# Shaping a nanobody against a heterokaryon incompatibility protein

The target is a heterokaryon incompatibility protein, or possibly one domain of it, from Aspergillus subgenus Circumdati.

Target sequence: MDLPRYRYEPLSEPSDIRVIELGTNKERIEAYISHVSISNSSFQALSYTWGNQEQANEAIILDEHGSSIGSIPLTKNLSDALGNLRDARELKSKVLWIDQICINQLDEKEKSHQAAMMKDIYSCAKQVITYLGPVVVPKEKR

Starting nanobody: QVQLQESGGGLVQPGGSLRLSCAASGTISRIYLMGWYRQAPGKERELVASIFFFGSTDYAESVEGRFTISRDNVKNTLYLQMNSLKPEDTAMYYCRDNNEKSWGQGTQVTVSS

In silico complex, binder last:
Amino acid sequence: MDLPRYRYEPLSEPSDIRVIELGTNKERIEAYISHVSISNSSFQALSYTWGNQEQANEAIILDEHGSSIGSIPLTKNLSDALGNLRDARELKSKVLWIDQICINQLDEKEKSHQAAMMKDIYSCAKQVITYLGPVVVPKEKR
Amino acid sequence: QVQLQESGGGLVQPGGSLRLSCAASGTISRIYLMGWYRQAPGKERELVASIFFFGSTDYAESVEGRFTISRDNVKNTLYLQMNSLKPEDTAMYYCRDNNEKSWGQGTQVTVSS
């Protein structure tokens, strides 16, 4: 199925962020995007090494009915990280903030505002998951 | 246009259990991206538990292991099972639909010896 790029909906409030919930489909990376308040939400933040811009895979975004409504291209490092997190059966929550996905990279005003918020986002996250390679999920959270 | 009605609160002894319900009506076909929040007197409203589209759940650290969020998409109802209740859990509990940014009117939970 050849999907168009996911078209982001605008964030409504200055303290809003997007989070994704990873699906369980093992054949592709599926996600549902939600808008939440940074101060009243439980989410984990993914910290990972930026690699080159080479696109290696894509995340398929679903709507509320489970239909595929767009794709977000992923770098190889992020694709590997999301695949490992999706498949980590010990990880109880797969609700994540990820700058590459959760920030509309084509909206310069949003990008600047979200970049200014990044320290607060990481501070408000329930946990920061650091991906340096395979098996980066903390042992206590497995 | 979602209407939310909480129920199930009450007075309970420490160590006791309660089950909160949030009946959703209106233009909702499935329960997703909903949460339970609570507000104690003089405090800000805080997230207690969330449930997401694929069924992922998240809990505040203070309730993890004691509270369980669940949903019934046939009845359009969100639940919060609260076990091992402590006096610190005393608060008004609200459900919220984060898509519509709608709140219920709340149900009081009081944990007192």

The target site spans strands carrying Val19, Glu21, Tyr32, Ser34, Val36 and Val95, and loops carrying Asn40, Ser42, Glu64, His65 and Lys126. All structures and outcomes here come from computation, and none from experiment.

Numbering is sequential along each chain. Below, target residues are marked "target", and all others belong to the nanobody, whose binding loops are CDR1, CDR2 and CDR3. Each mutant is built on and compared with the running best, initially the starting nanobody.

## 1. How does p.Arg30Ser/p.Leu33Tyr/p.Phe54Tyr fare?

It underperforms in silico and is dropped. Originally, CDR1's Arg30 hydrogen-bonds to the backbone of target Glu64, Leu33 rests on target Ser34, and CDR2's Phe54 lies against target Glu21, Leu22, Gly23, Ala31 and Leu62. The mutant cannot be placed reliably, so contacts offer no explanation.

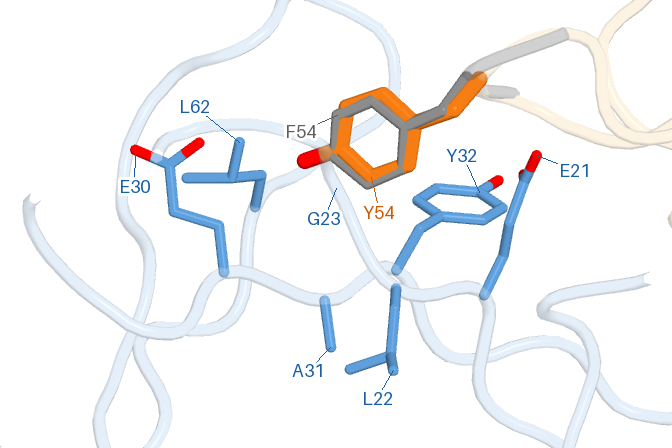
Mutation p.Phe54Tyr near target Glu21, Leu22 and Leu62, with the old side chain gray, the new one orange and target residues blue. These views use one predicted model apiece and draw its polar contacts as dashes; a bond that most other predictions lack is treated as absent in the text.

## 2. What does p.Ser29Lys do?

It brings a predicted gain and becomes the running best. In CDR1, Ser29 grazes target His65, while Lys29 grazes target Glu64. Attraction between opposite charges may help, though so faint a contact is thin evidence.

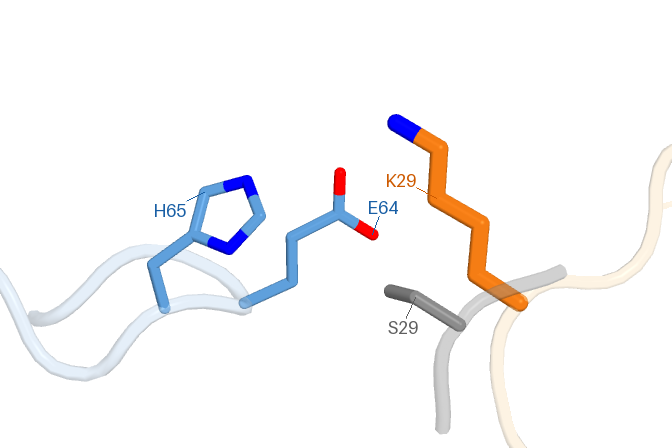
Mutation p.Ser29Lys beside target Glu64 and His65.

## 3. What follows from p.Phe53Leu/p.Phe54Leu?

A large predicted loss follows, so both phenylalanines stay. Their backbones hydrogen-bond to target Glu21, and their neighbors include target Tyr32, Leu62 and Glu64. Leucine is also hydrophobic but smaller; without a dependable model of the complex, the cause remains open.

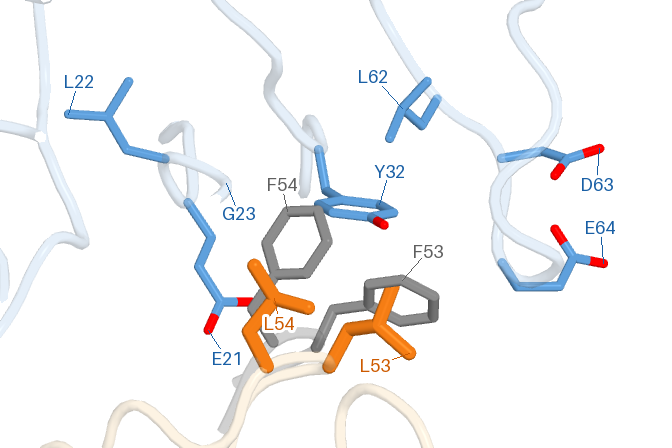
Mutations p.Phe53Leu/p.Phe54Leu near target Glu21, Tyr32 and Glu64.

## 4. How does p.Phe52Asn/p.Phe53Leu/p.Asp58Glu compare?

This CDR2 mutant underperforms badly in silico and is discarded. Beforehand, Phe52 covers target Glu21 and Val95, Phe53 meets target Tyr32 and Glu64, and Asp58 forms a salt bridge with target Lys126. Polar asparagine may suit the valine poorly, but the mutant's placement is uncertain and no mutation is isolated.

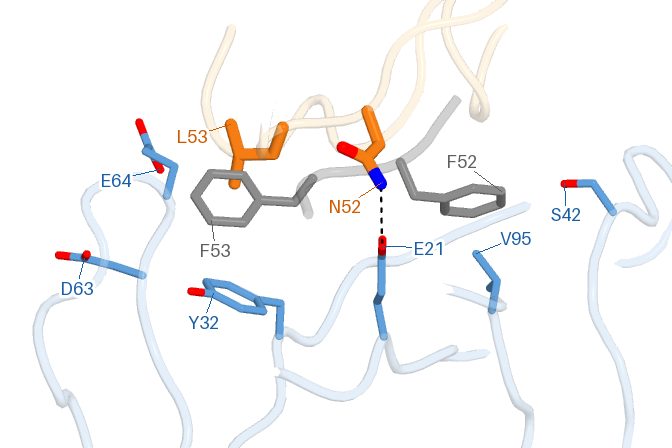
Mutations p.Phe52Asn/p.Phe53Leu near target Glu21, Tyr32 and Val95.

## 5. What happens with p.Tyr32Phe/p.Phe54Leu/p.Asp58Asn?

The mutant outperforms in silico, and all three mutations carry forward. Lacking a hydroxyl, CDR1's Phe32 loses the hydrogen bond to target Tyr32 but still leans on it, adding target Asp63 and Glu64. Leu54 covers less surface while keeping its backbone bond to target Glu21. Neutral Asn58 gives up the salt bridge to target Lys126.

The nanobody shifts, pairing Arg30 with target Glu9 and bringing Phe52 onto target Val19. The benefit may lie in this overall repositioning.

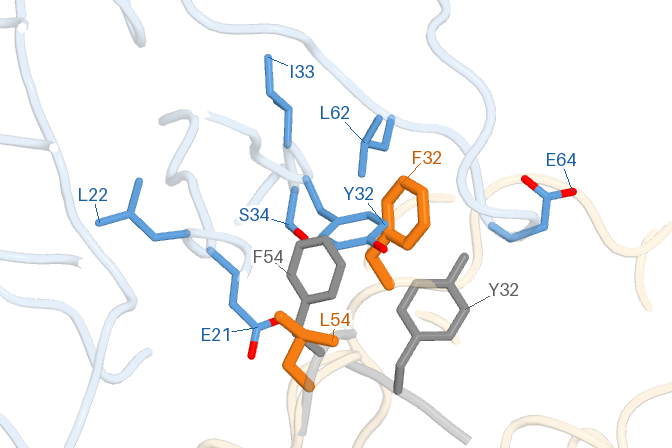
Mutations p.Tyr32Phe/p.Phe54Leu near target Glu21, Tyr32 and Glu64.

## 6. Where does p.Phe52Ser/p.Thr57His lead?

It leads to a large predicted loss and is set aside. Ser52 hydrogen-bonds to target Glu21 but abandons the ring's contacts with target Val19 and Val95. Position 57 has no lasting contact either way, making lost hydrophobic cover the likelier cause.

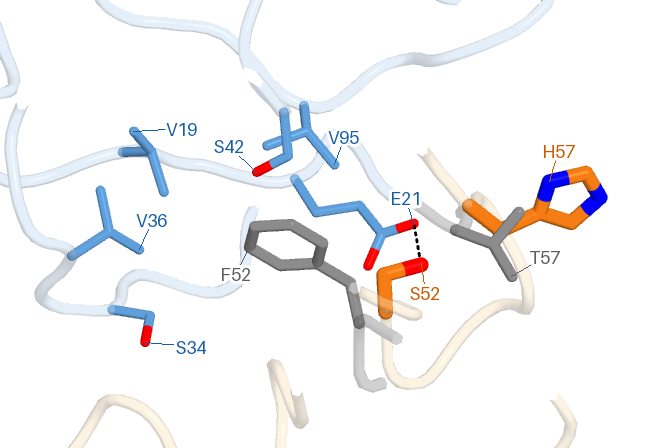
Mutations p.Phe52Ser/p.Thr57His with target Val19, Glu21 and Val95.

## 7. What is the effect of p.Asn98Leu?

The predicted loss is large, and Asn98 stays. This CDR3 residue only brushes target His35, and leucine finds no steady partner. Farther away, Phe32 leaves target Tyr32 and Asp63, and Arg30 loses its bond to target Glu64, suggesting an indirect effect on CDR1.

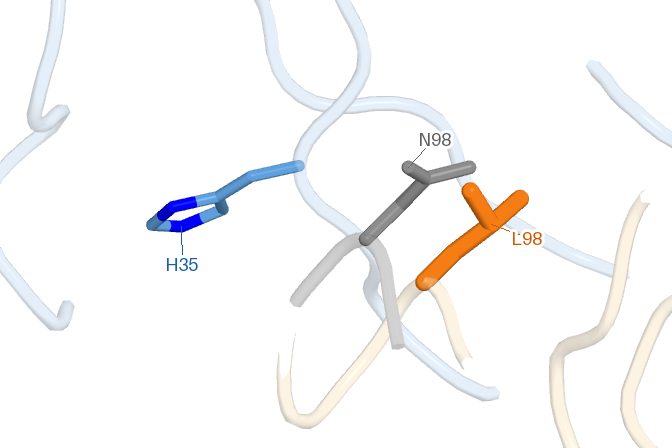
Mutation p.Asn98Leu beside target His35.

## 8. How does p.Phe52Tyr/p.Phe53Met perform?

It underperforms in silico, leaving the running best unchanged. Tyr52 keeps target Val19 and Val95 covered and bonds to the backbone of target Ser42, but leaves target Glu21. Met53 loses contact with target Tyr32. The added hydrogen bond apparently fails to offset the other changes.

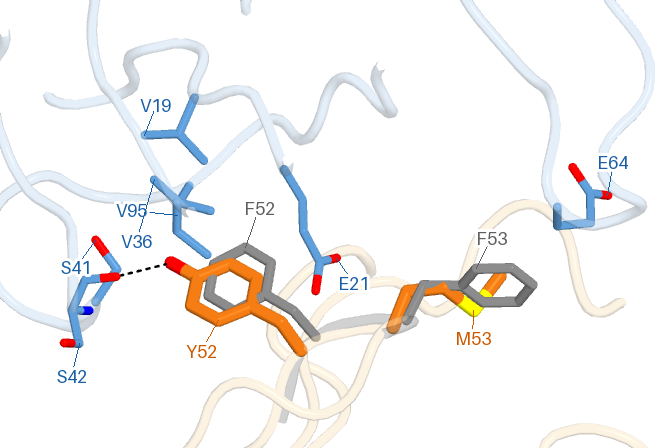
Mutations p.Phe52Tyr/p.Phe53Met near target Glu21, Ser42 and Val95.

## 9. What comes of p.Leu33Glu/p.Phe52Leu/p.Thr57Pro?

A large predicted loss rules it out. In the running best, Leu33 touches target Val36, Phe52 covers target Val19, Glu21 and Val95, and Thr57 has no stable partner. No trustworthy arrangement emerges for the mutant. Removing the ring or constraining the backbone with proline could each contribute.

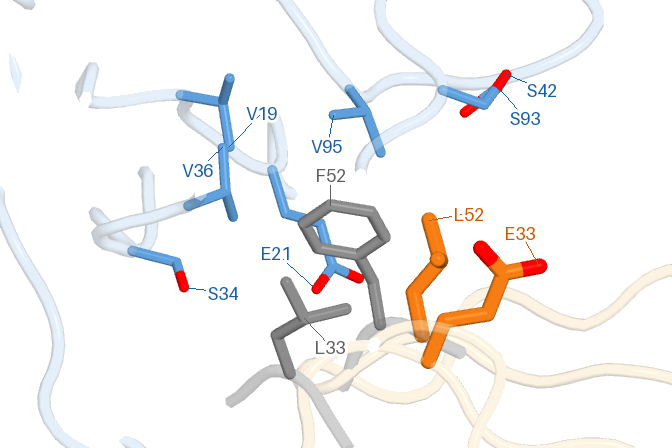
Mutations p.Leu33Glu/p.Phe52Leu near target Val19, Val36 and Val95.

## 10. How does p.Leu33Glu/p.Phe53Leu fare?

It outperforms in silico and becomes the running best. Glu33 trades hydrophobic contact with target Val36 for a hydrogen bond to target Ser41, while Leu53 preserves the contacts with target Glu21, Tyr32 and Glu64. The nanobody resettles, and Arg30 leaves target Glu9 to bond with target His65 and the backbone of target Glu64.

Both mutations appear in earlier losing mutants, so a combination's result need not apply to its members.

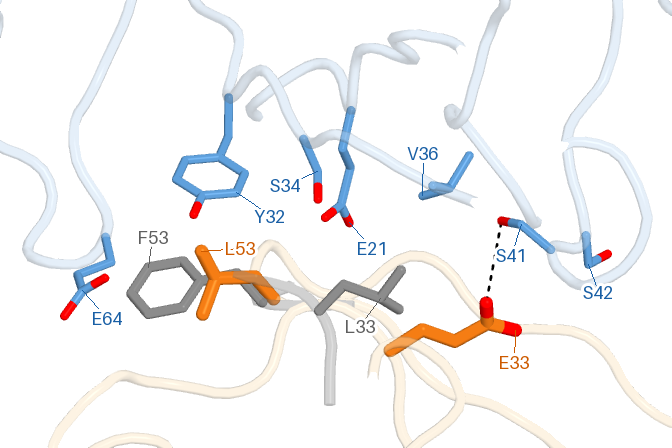
Mutations p.Leu33Glu/p.Phe53Leu near target Tyr32, Val36 and Ser41.

## 11. What does p.Phe32Tyr/p.Glu33Tyr do?

It causes a large predicted loss and is rejected. Phe32 now nestles among target Val19, Glu21, Tyr32, Ser34 and Val36, whereas tyrosine only skims target Tyr32 and Ser34. Tyr33 exchanges the bond to target Ser41 for contact with target Val36, and the shifted nanobody loses Arg30's hydrogen bonds. The added hydroxyl or bulk may prevent CDR1 from seating closely.

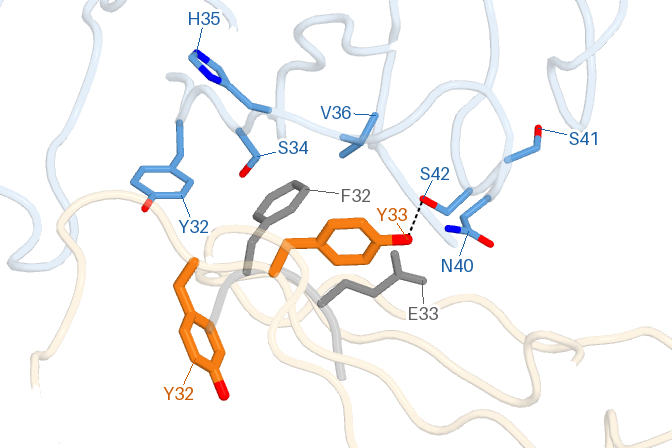
Mutations p.Phe32Tyr/p.Glu33Tyr near target Tyr32, Ser34 and Val36.

## 12. How does p.Leu53Phe/p.Leu54Tyr compare?

It underperforms sharply in silico, so the leucines remain. Both backbone bonds to target Glu21 survive, and Tyr54 additionally reaches target Leu22 and Gly23. However, Phe53 loses target Tyr32 and Glu64, and Arg30's bond to target His65 breaks. Larger rings may disturb the surrounding fit.

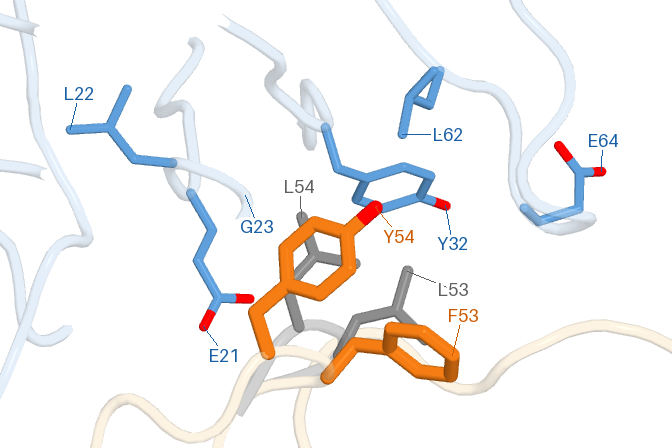
Mutations p.Leu53Phe/p.Leu54Tyr near target Glu21, Gly23 and Tyr32.

## 13. What does p.Asn98Leu do in this background?

The prediction is essentially unchanged, and the mutation is not adopted. Asn98 now bonds through its backbone to target Asn40; leucine merely grazes that residue, and Arg96 also loses its bond there. The contrast with mutant 7 suggests that a mutation's cost depends on the surrounding interface.

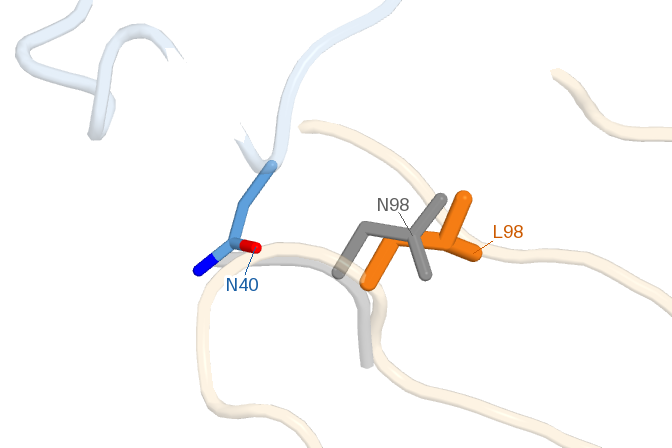
Mutation p.Asn98Leu beside target Asn40.

## 14. Where does p.Glu33Pro/p.Asn99Glu lead?

The result is a predicted loss, and neither mutation is kept. Pro33, with no polar side chain, rests on target Val36 instead of bonding to target Ser41. Glu99 loses asparagine's faint contacts with target Ser34, His35 and Val36. The nanobody also moves, separating Arg30 from target His65, which may contribute.

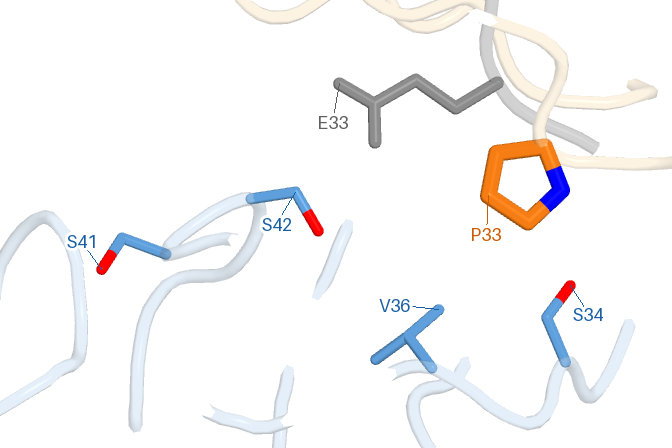
Mutation p.Glu33Pro near target Val36 and Ser41.

## 15. What is the effect of p.Leu54Glu?

It underperforms heavily in silico and is dropped. Leu54 lies against target Glu21 and Tyr32, while the mutant has no credible docked position. A negative charge beside target Glu21 plausibly introduces repulsion while removing hydrophobic contact.

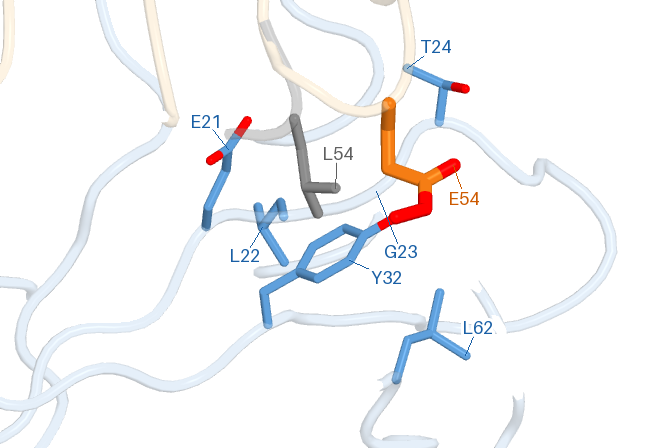
Mutation p.Leu54Glu near target Glu21 and Tyr32.

## 16. What comes of p.Tyr59Met/p.Glu100Gly?

A predicted gain makes this the running best. Neither position 59 in CDR2 nor position 100 in CDR3 holds a steady target contact before or after, so contacts do not explain the result.

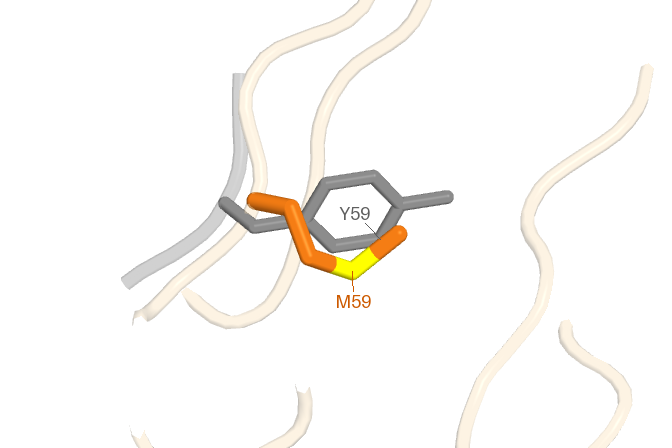
Mutation p.Tyr59Met, with no target residue close enough to draw.

## 17. How does p.Leu53Phe/p.Leu54Phe perform?

It suffers a large predicted loss and is discarded. Phe53 keeps leucine's partners, and Phe54 adds target Leu22, Gly23, Ala31 and Leu62. Yet Phe52 leaves target Glu21, and the bonds from Arg30 to target His65 and Asn58 to target Ser42 disappear. Broader local contact seems to come at the expense of the wider interface.

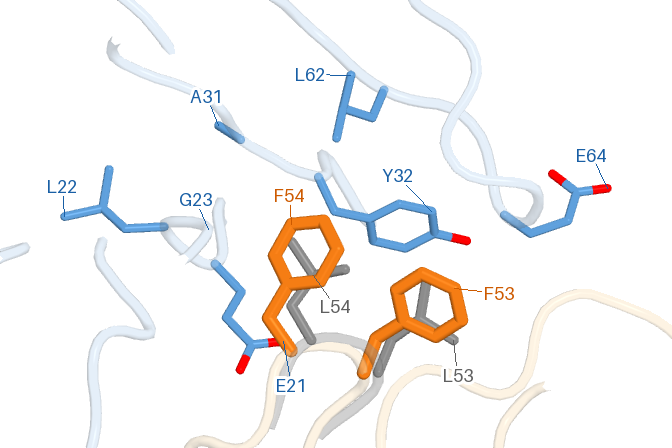
Mutations p.Leu53Phe/p.Leu54Phe near target Glu21, Tyr32 and Leu62.

## 18. What happens with p.Phe52Tyr/p.Arg96Gln?

The mutant underperforms in silico and is not kept. Tyr52 retains its neighbors and adds a bond to the backbone of target Ser42, while the shorter Gln96 in CDR3 loses the bond to target Asn40. Asn58 also stops bonding to target Ser42, perhaps displaced by the new hydroxyl. Either mutation could be responsible.

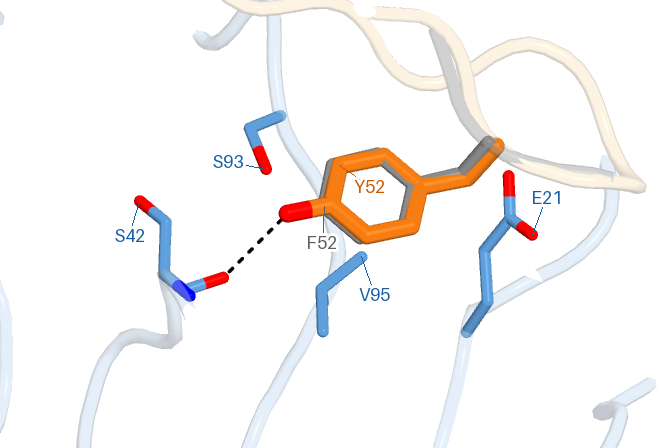
Mutation p.Phe52Tyr near target Glu21, Ser42 and Val95.

## The resulting design

Mutant 16 is the overall best: QVQLQESGGGLVQPGGSLRLSCAASGTIKRIFEMGWYRQAPGKERELVASIFLLGSTNMAESVEGRFTISRDNVKNTLYLQMNSLKPEDTAMYYCRDNNGKSWGQGTQVTVSS

It carries p.Ser29Lys/p.Tyr32Phe/p.Leu33Glu/p.Phe53Leu/p.Phe54Leu/p.Asp58Asn/p.Tyr59Met/p.Glu100Gly, with a large predicted gain over the start and a confidently modelled interface.

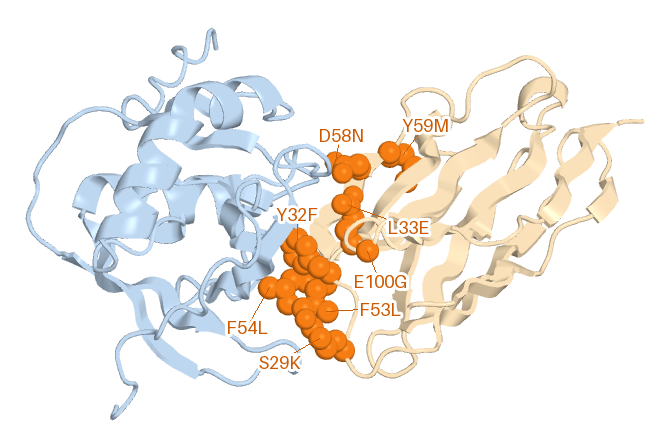
The final complex, with the target pale blue, the nanobody pale orange and side chains that differ from the start as orange spheres.

## What this target wants

The predictions favor a CDR2 whose backbone at positions 53 to 56 hydrogen-bonds to target Glu21, with phenylalanines at 32 and 52 covering the valine-rich strands. Leucines at 53 and 54 suit target Tyr32, though only alongside the other retained mutations. Polar side chains secure the loops: Arg30 at target Glu64 and His65, Asn58 at target Ser42 and Lys126, and Arg96 at target Asn40.

The predictions disfavor negative charge at 54 and, in the later designs, paired aromatic rings at 53 and 54 or paired tyrosines at 32 and 33. Every mutant replacing Phe52 also underperforms in silico, although each carries other mutations too.